# Shaping a nanobody against a Geomicrobium methyltransferase

The target is methylated-DNA-protein-cysteine methyltransferase from Geomicrobium, or possibly one domain of it. Its binding site spans helices and loops, with a cluster of positively charged arginines beside a patch of aromatic side chains.

Target sequence: MSNFYEEVYALTKQIPPGSVATYGLIARWLGNPRGARAVGWALQRTPHGARIPAHRVVRRDGTLAADHVFGGSDIQKELLENEGVPFTGNDRIDMNKAVWSGPVTDRFDA

The binder is a nanobody (VHH) of 119 residues, with three variable loops called CDR1, CDR2 and CDR3.

Starting design: QVKLQESGGGLVQPGGSLRLSCASSVPISSFSDMGWYRQAPGKQRELVAGISDEDYTFYADSVKGRFTISRDDAKNTVFLQMNSLTTEDTAVYYCNANEDTEERSIDYWGQGTQVTVSS

This is the structural model for those sequences.
Amino acid sequence: MSNFYEEVYALTKQIPPGSVATYGLIARWLGNPRGARAVGWALQRTPHGARIPAHRVVRRDGTLAADHVFGGSDIQKELLENEGVPFTGNDRIDMNKAVWSGPVTDRFDA
Amino acid sequence: QVKLQESGGGLVQPGGSLRLSCASSVPISSFSDMGWYRQAPGKQRELVAGISDEDYTFYADSVKGRFTISRDDAKNTVFLQMNSLTTEDTAVYYCNANEDTEERSIDYWGQGTQVTVSS
């Protein structure tokens, strides 16, 4: 149970600037394909000072979080735009271009 | 049709306890997660506690240590044990269940049960 939050944080840290992941993708990469909301719970508890780039985790349809985690969706959008994340308009991320391909797994195949 | 039915609300004195139940018309294993939200008059609805299909839990800071969420798959029911209640816990409590797939996310809501903490 306690490892899940740490796993979410470690994976979120790997998302490069200019890319995003969805809550569902993180959940799937961690072996819980139905756990998108639980990923959201973990990210609400991001330890301050840990520098977790939670702003790079977005909804499946490319809309931004409407909650107050970042002071509103305008702040999250500005952070993502400053990193080069493409938008299609209407505050919606171009998910066809922006979605991260996932963690690199080849370092463990030996 | 999925139906969620809350029970266990009522009037209780400060320091008291209540146990809320949320019975589902379908197996709760079919949901990705379930949880309890609450809404006090004039306030936004807030997540109080959640439990995933892998038993990962969430608690709002205001209830941590006092409330416990649990589930019983055999009874198709999620529970919220509420201890050490204060007047600030007075709200309508809503059961929520979520079914999340690669293609969509679907929320189901109960009708709510009133919890009133008053002397």

All structures and binding outcomes here are computed predictions, and none is an experimental measurement. Numbering runs sequentially along each chain and follows no antibody scheme.

At the start, CDR1 meets target Arg34, Arg37 and Trp41. CDR2 reaches target Phe4, Tyr5, Arg34, Trp41, Gln44 and Arg45, while CDR3 contacts target Arg28, Arg37 and Arg60. Each candidate is made from the best design so far, initially the starting design.

## 1. p.Ser29Tyr, p.Ser32Gly and p.Tyr56Arg

The mutant with p.Ser29Tyr, p.Ser32Gly and p.Tyr56Arg is expected to bind less avidly than the starting design. Beforehand, binder Ser29 hydrogen-bonds through its backbone to target Arg34, Ser32 rests against that arginine, and Tyr56 lies against target Phe4. The candidate cannot be placed reliably on the target, so its contacts are unknown and no single mutation can be blamed. The starting design stays.

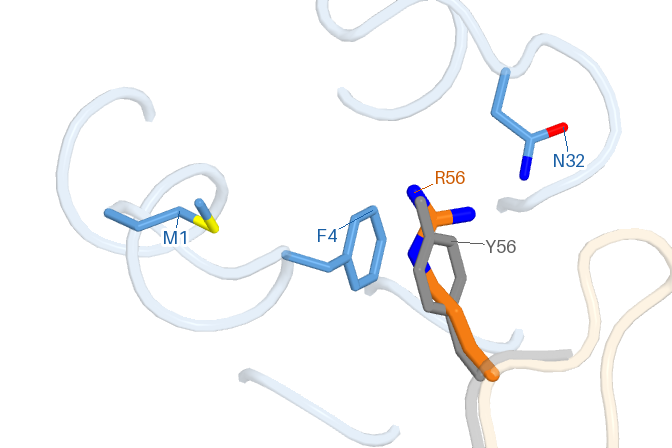
Close-up of p.Tyr56Arg, with the old side chain gray, the new one orange, and target Met1, Phe4 and Asn32 blue. Only one of the repeated predictions is pictured each time, with dashes for its possible hydrogen bonds; the text counts only contacts that most of the models share.

## 2. p.Tyr59Asn

After p.Tyr59Asn, the binder is predicted to hold on about as tightly as the best design so far. This CDR2 position hydrogen-bonds to target Arg45 through its backbone both before and after. A main-chain bond needs no tyrosine ring, which probably explains the tolerance. The mutation is not kept.

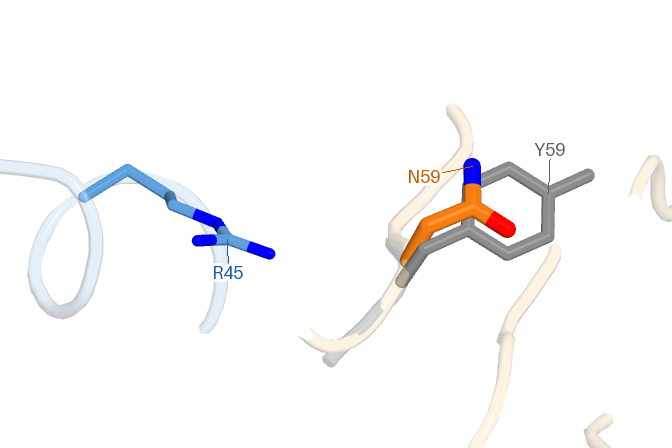
The p.Tyr59Asn mutation beside target Arg45.

## 3. p.Tyr56Phe, p.Phe58Leu and p.Thr101Arg

The binder bearing p.Tyr56Phe, p.Phe58Leu and p.Thr101Arg is predicted to engage the target far less tightly than the best design so far. Originally, binder Tyr56 touches target Phe4, binder Phe58 nestles against target Trp41, Gln44 and Arg45, and the backbone of binder Thr101 bonds to target Arg60. No trustworthy complex emerges, and this candidate alone cannot separate the mutations. All are dropped.

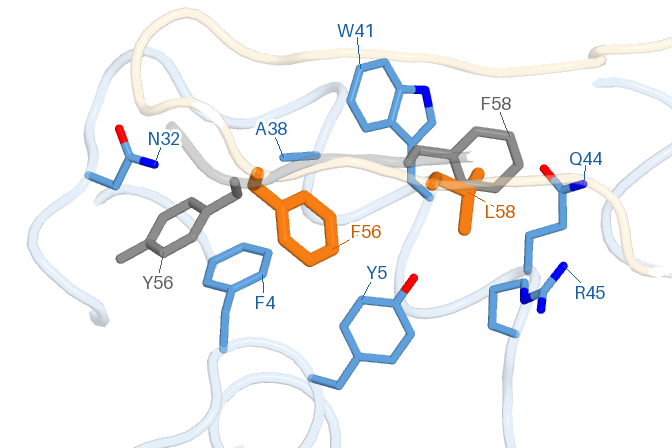
The p.Phe58Leu and p.Tyr56Phe mutations, with target Phe4, Trp41, Gln44 and Arg45.

## 4. p.Met34Gln

The p.Met34Gln mutant is expected to bind much as the best design so far does. Methionine and glutamine at this CDR1 position both only graze target Trp41, so the added polarity seems to have little interface to disturb. Methionine stays.

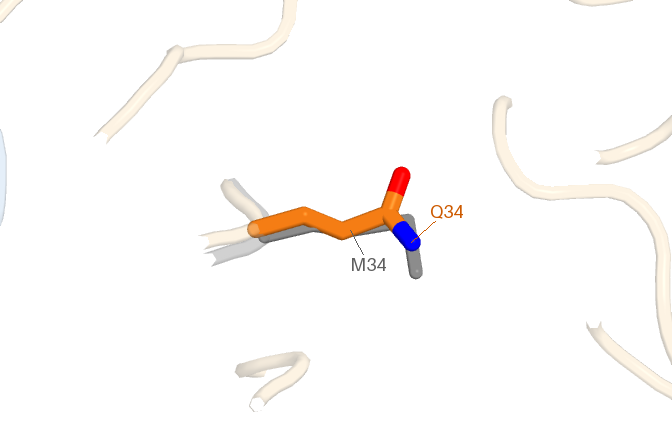
The p.Met34Gln mutation, with no target residue near enough to draw.

## 5. p.Tyr56Phe

After p.Tyr56Phe alone, the binder's predicted grip is about the same as that of the best design so far. Phenylalanine is tyrosine without the hydroxyl, and either ring leans on target Phe4. The hydroxyl therefore appears dispensable, but removing it brings no gain and the mutation is set aside.

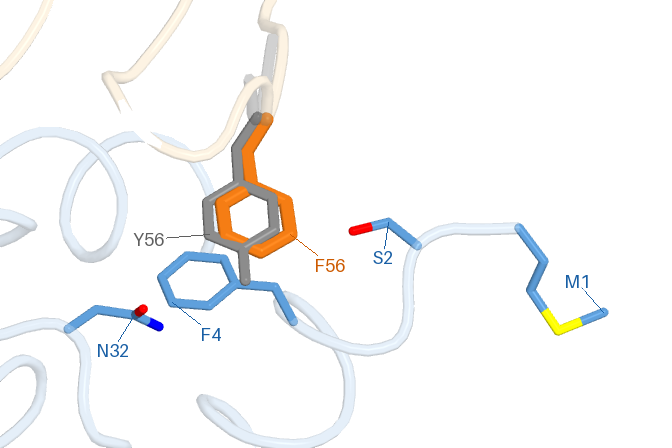
The p.Tyr56Phe mutation near target Met1, Ser2, Phe4 and Asn32.

## 6. p.Phe58Leu

The binder bearing only p.Phe58Leu is predicted to engage the target far less tightly than the best design so far. Binder Phe58 fits against target Trp41, Gln44 and Arg45, whereas the leucine version finds no dependable placement. Leucine is also hydrophobic, so the broad, flat ring is probably what matters. This mutation could by itself account for candidate 3, and Phe58 stays.

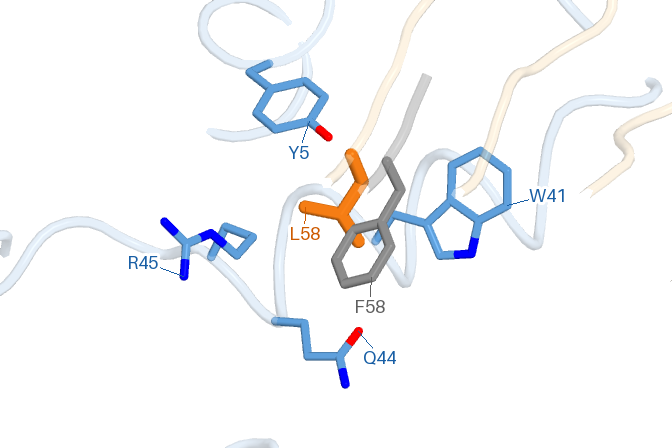
The p.Phe58Leu mutation among target Tyr5, Trp41, Gln44 and Arg45.

## 7. p.Ser30Arg, p.Asp100Asn and p.Thr101Asn

The mutant with p.Ser30Arg, p.Asp100Asn and p.Thr101Asn is expected to bind more avidly than the best design so far. Binder position 30 keeps its backbone bond to target Arg34. In CDR3, Asp100 gives up a salt bridge and Thr101 a backbone bond, both to target Arg60. The new Asn100 only brushes target Arg34 and Ala36, and Asn101 scarcely reaches target Arg60. These contacts do not explain the gain, and no mutation earns individual credit. All three are carried forward.

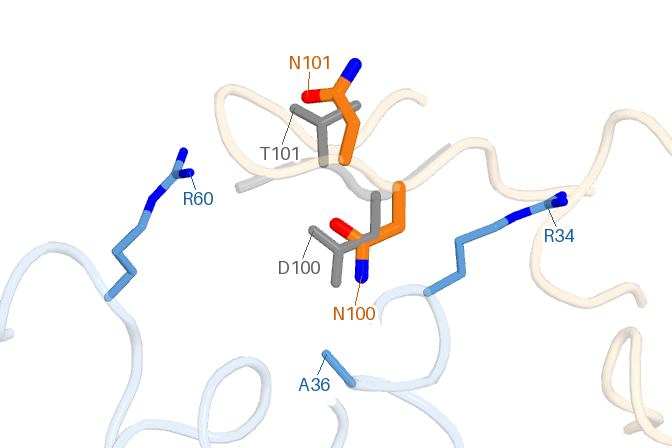
The p.Asp100Asn and p.Thr101Asn mutations, with target Arg34, Ala36 and Arg60.

## 8. p.Ser29Phe, p.Phe31Tyr and p.Asp33Glu

After p.Ser29Phe, p.Phe31Tyr and p.Asp33Glu, the binder is predicted to hold on far more loosely than the best design so far. The backbones of binder Ser29 and Phe31 normally bond to target Arg34, while binder Asp33 lies against target Trp41 and Arg37, forming a salt bridge with the latter. Every replacement is larger, so CDR1 may no longer fit, but the complex is too uncertain to show this. None is kept.

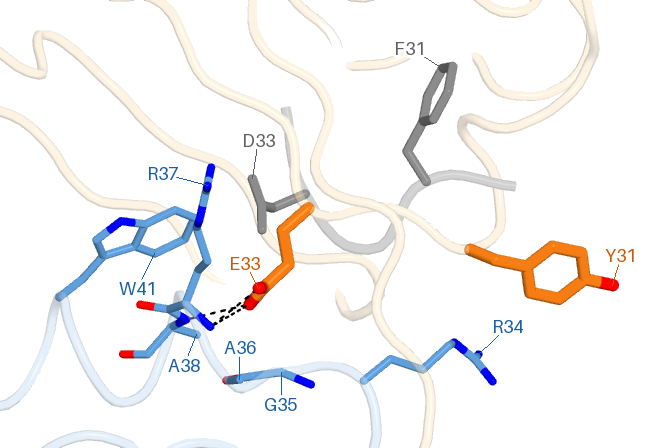
The p.Asp33Glu and p.Phe31Tyr mutations near target Arg34, Arg37 and Trp41.

## 9. p.Glu54Arg

The binder bearing p.Glu54Arg is predicted to engage the target more tightly than the best design so far. In CDR2, Glu54 simply rests against target Asn32. Arginine preserves that contact and adds hydrogen bonds to Asn32 and to the backbone of target Gly31. Its long side chain ends in hydrogen-bond donors, which glutamate lacks, and these plausibly suit this loop despite the site's overall positive charge. Arg54 is carried forward.

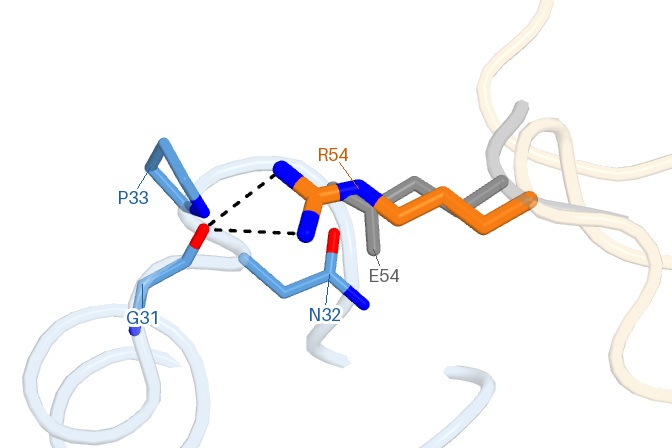
The p.Glu54Arg mutation beside target Gly31, Asn32 and Pro33.

## 10. p.Arg54Tyr

The p.Arg54Tyr mutant is expected to bind far less avidly than the best design so far. Tyrosine still lies against target Asn32, but the hydrogen bonds to that residue and to target Gly31 disappear. A rigid ring apparently cannot stand in for arginine's flexible reach and donor groups. Arg54 stays.

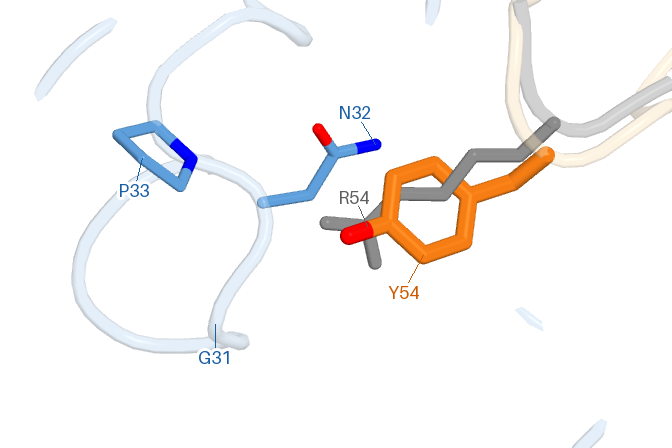
The p.Arg54Tyr mutation, with target Gly31, Asn32 and Pro33.

## 11. p.Ile51Phe

After p.Ile51Phe, the binder is predicted to hold on far more loosely than the best design so far. Binder Ile51 makes only glancing contact with target Trp41, yet the mutant has no reliable bound arrangement. So light a contact does not explain the loss, though a larger ring might crowd the nanobody's own structure and shift CDR2. The mutation is discarded.

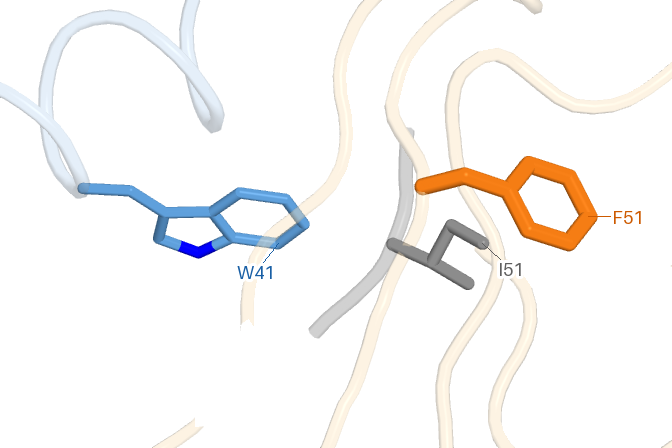
The p.Ile51Phe mutation near target Trp41.

## 12. p.Ser52Phe, p.Arg54Lys and p.Phe58Leu

The binder bearing p.Ser52Phe, p.Arg54Lys and p.Phe58Leu is predicted to engage the target far less tightly than the best design so far. The mutations replace a serine skimming target Trp41, the arginine bonded to target Gly31 and Asn32, and the ring against target Trp41 and Arg45. The new contacts cannot be assigned with confidence. Since p.Phe58Leu is damaging alone, the result says little about the other two. None is kept.

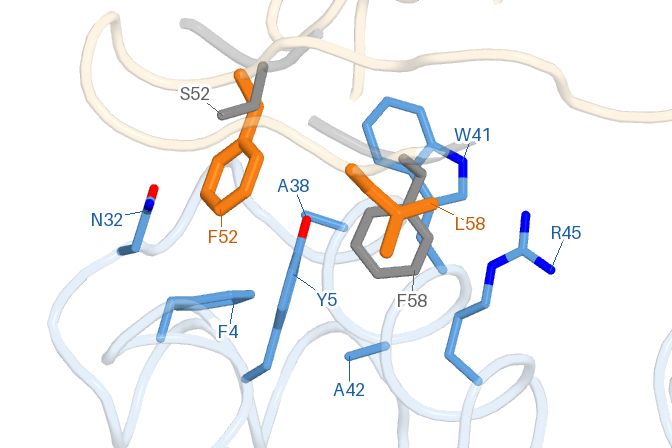
The p.Phe58Leu and p.Ser52Phe mutations, with target Tyr5, Ala38, Trp41 and Arg45.

## 13. p.Phe31Ile, p.Thr57Arg and p.Phe58Met

The mutant with p.Phe31Ile, p.Thr57Arg and p.Phe58Met is expected to bind far less avidly than the best design so far. Binder positions 31 and 57 lose their backbone bonds to target Arg34 and Tyr5, respectively, leaving only faint contact. Binder Met58 still sits against target Trp41 and Arg45, and binder Glu103 gains a backbone bond to target Arg60. The lost bonds, the missing ring at 58, or both may be responsible. The candidate is dropped.

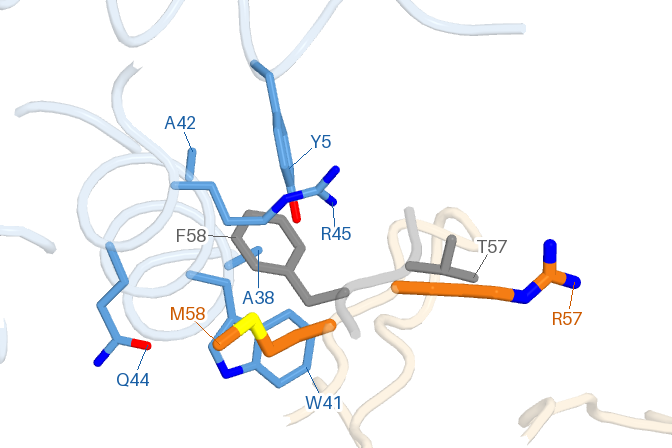
The p.Phe58Met and p.Thr57Arg mutations near target Tyr5, Trp41 and Arg45.

## 14. p.Arg54Asn

After p.Arg54Asn, the binder is predicted to hold on more loosely than the best design so far. Asparagine hardly reaches target Asn32 and forms none of arginine's hydrogen bonds. It can donate such bonds but is much shorter, suggesting that this position needs length as well as polarity. Arg54 remains.

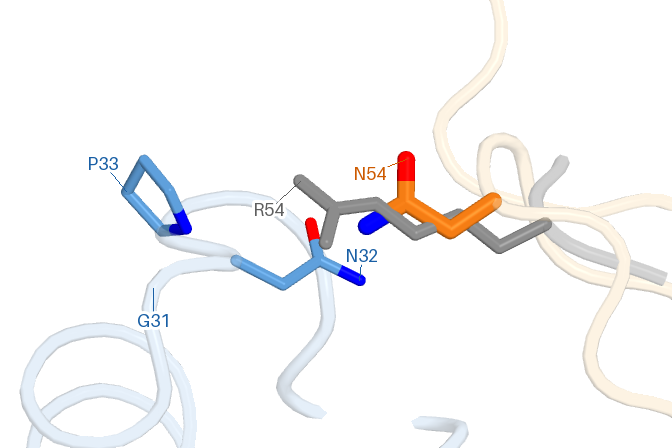
The p.Arg54Asn mutation beside target Gly31, Asn32 and Pro33.

## 15. p.Tyr56Phe, p.Thr57Ser and p.Phe58Gly

The binder bearing p.Tyr56Phe, p.Thr57Ser and p.Phe58Gly is predicted to engage the target less tightly than the best design so far. Binder Phe56 still meets target Phe4, and Ser57 retains the backbone bond to target Tyr5. Binder Gly58 loses the packing against target Trp41 and Arg45, merely skimming Tyr5 and Trp41. The missing ring is the likeliest cause, although it is not isolated here. The setback is milder than with leucine, so lost bulk is probably not the whole story. None is kept.

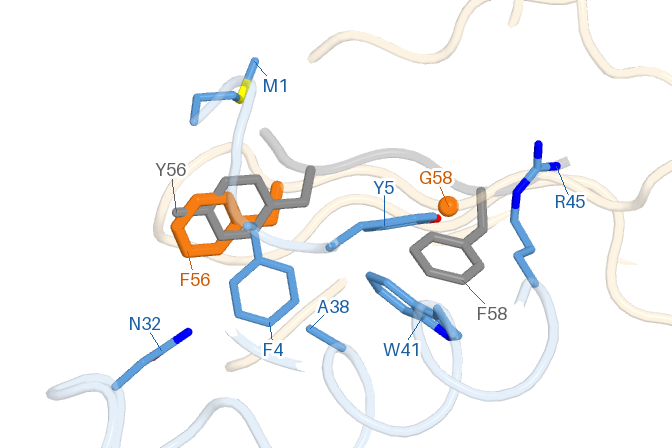
The p.Tyr56Phe and p.Phe58Gly mutations, with target Phe4, Tyr5, Trp41 and Arg45.

## 16. p.Asp33Trp, p.Ile51Val and p.Ser52Tyr

The mutant with p.Asp33Trp, p.Ile51Val and p.Ser52Tyr is expected to bind far less avidly than the best design so far. Binder Asp33 pairs with target Arg37 and lies against target Trp41, which binder Ile51 and Ser52 lightly touch. Removing the charge or adding large rings here could be costly, but without a credible complex both remain conjecture. The candidate is discarded.

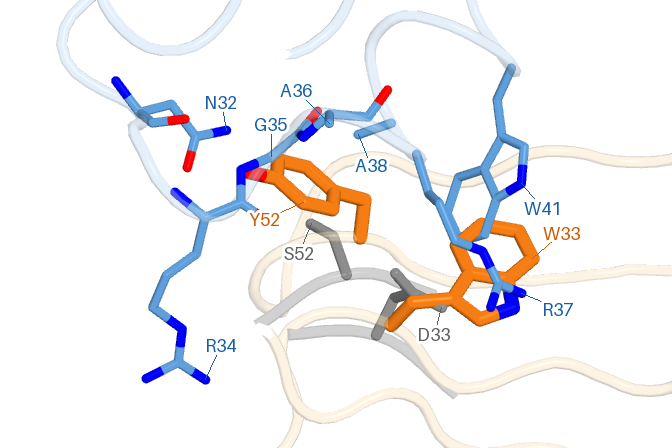
The p.Ser52Tyr and p.Asp33Trp mutations laid onto the earlier design's pose, with target Arg34, Arg37, Ala38 and Trp41.

## 17. p.Tyr56Val

After p.Tyr56Val, the binder is predicted to hold on more tightly than the best design so far. Tyrosine lies against target Met1 and Phe4, whereas valine tucks against target Phe4, Tyr5 and Ala38. An unfavorable approach between the positive charges of binder Lys64 and target Arg45 also disappears. Since phenylalanine makes little difference here, valine's compact, branched shape probably matters more than the loss of the hydroxyl. Val56 is carried forward.

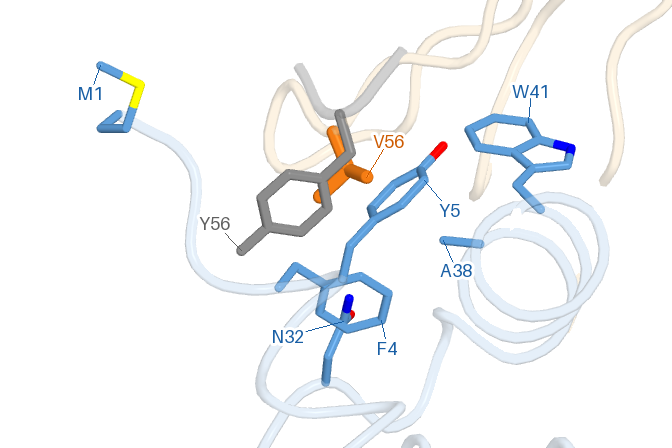
The p.Tyr56Val mutation among target Met1, Phe4, Tyr5 and Ala38.

## 18. p.Arg30Gly

The binder bearing p.Arg30Gly is predicted to engage the target about as tightly as the best design so far. Its backbone bond to target Arg34 survives removal of the whole side chain. This hints that the gain in candidate 7 owes little to the arginine side chain introduced there. With no improvement, Arg30 stays.

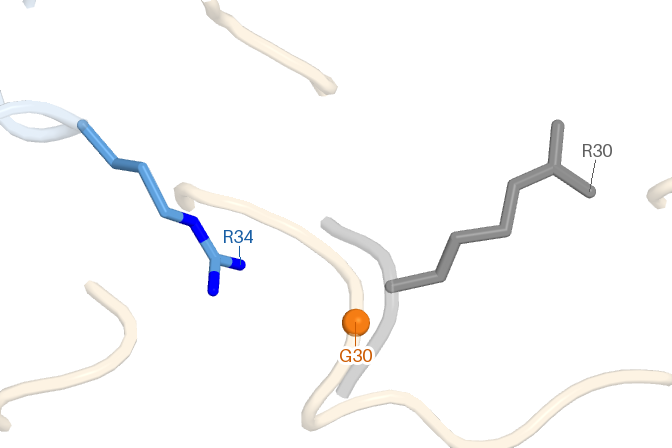
The p.Arg30Gly mutation beside target Arg34.

## 19. p.Thr57Ile

The p.Thr57Ile mutant is expected to bind much as the best design so far does. Both residues hydrogen-bond through their backbone to target Tyr5, and both branch close to the main chain, so threonine's hydroxyl appears unnecessary. The mutation is not kept.

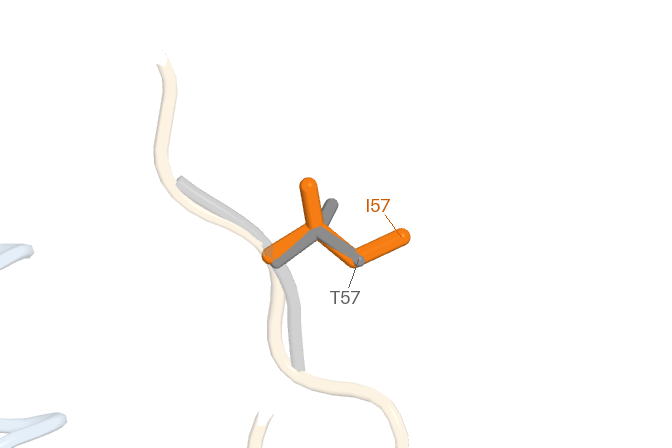
The p.Thr57Ile mutation, with no target residue close enough to show.

## What this target wants from a binder

The best design overall is candidate 17, which carries p.Ser30Arg, p.Glu54Arg, p.Tyr56Val, p.Asp100Asn and p.Thr101Asn. It is predicted to bind far better than the starting design, and its interface is modelled with confidence.

Final design: QVKLQESGGGLVQPGGSLRLSCASSVPISRFSDMGWYRQAPGKQRELVAGISDRDVTFYADSVKGRFTISRDDAKNTVFLQMNSLTTEDTAVYYCNANENNEERSIDYWGQGTQVTVSS

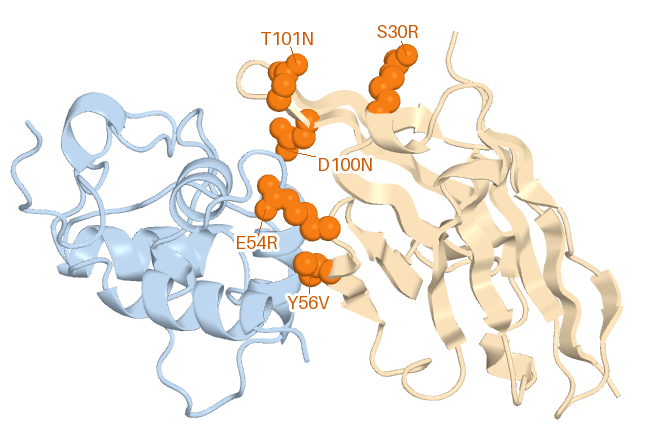
The whole final complex, with the target pale blue, the binder pale orange, and side chains that differ from the start as orange spheres.

The predictions favor a particular set of side chains in CDR2. Binder position 58 does best with phenylalanine, lying against target Trp41 and Arg45. Position 56 benefits from compact, hydrophobic valine against target Phe4, Tyr5 and Ala38. Position 54 favors a long hydrogen-bond donor, arginine, which in the final model bonds to the backbone of target Gly31 and rests on Asn32.

Around these, the modelled interface meets the target's arginines with acidic residues: binder Asp33 and Asp107 pair with target Arg37, binder Asp53 with target Arg34, and framework Asp61 with target Arg45. Binder Asn96 and Asn98 also contact target Arg37, and binder Ser32 rests on target Arg34. None of these is tested alone, and not every salt bridge is needed, since the one to target Arg60 is lost in an improved candidate.

Backbone hydrogen bonds link binder positions 29 to 31 with target Arg34, position 57 with target Tyr5, and position 59 with target Arg45. The single substitutions tried at 30, 57 and 59 preserve these bonds and leave predicted binding about the same.

The predictions argue against giving up the ring at 58, placing tyrosine or asparagine at 54, or enlarging Ile51 to phenylalanine. They also disfavor the combinations that replace Asp33 or put aromatic rings at 29 or 52, although the individual causes there remain unresolved.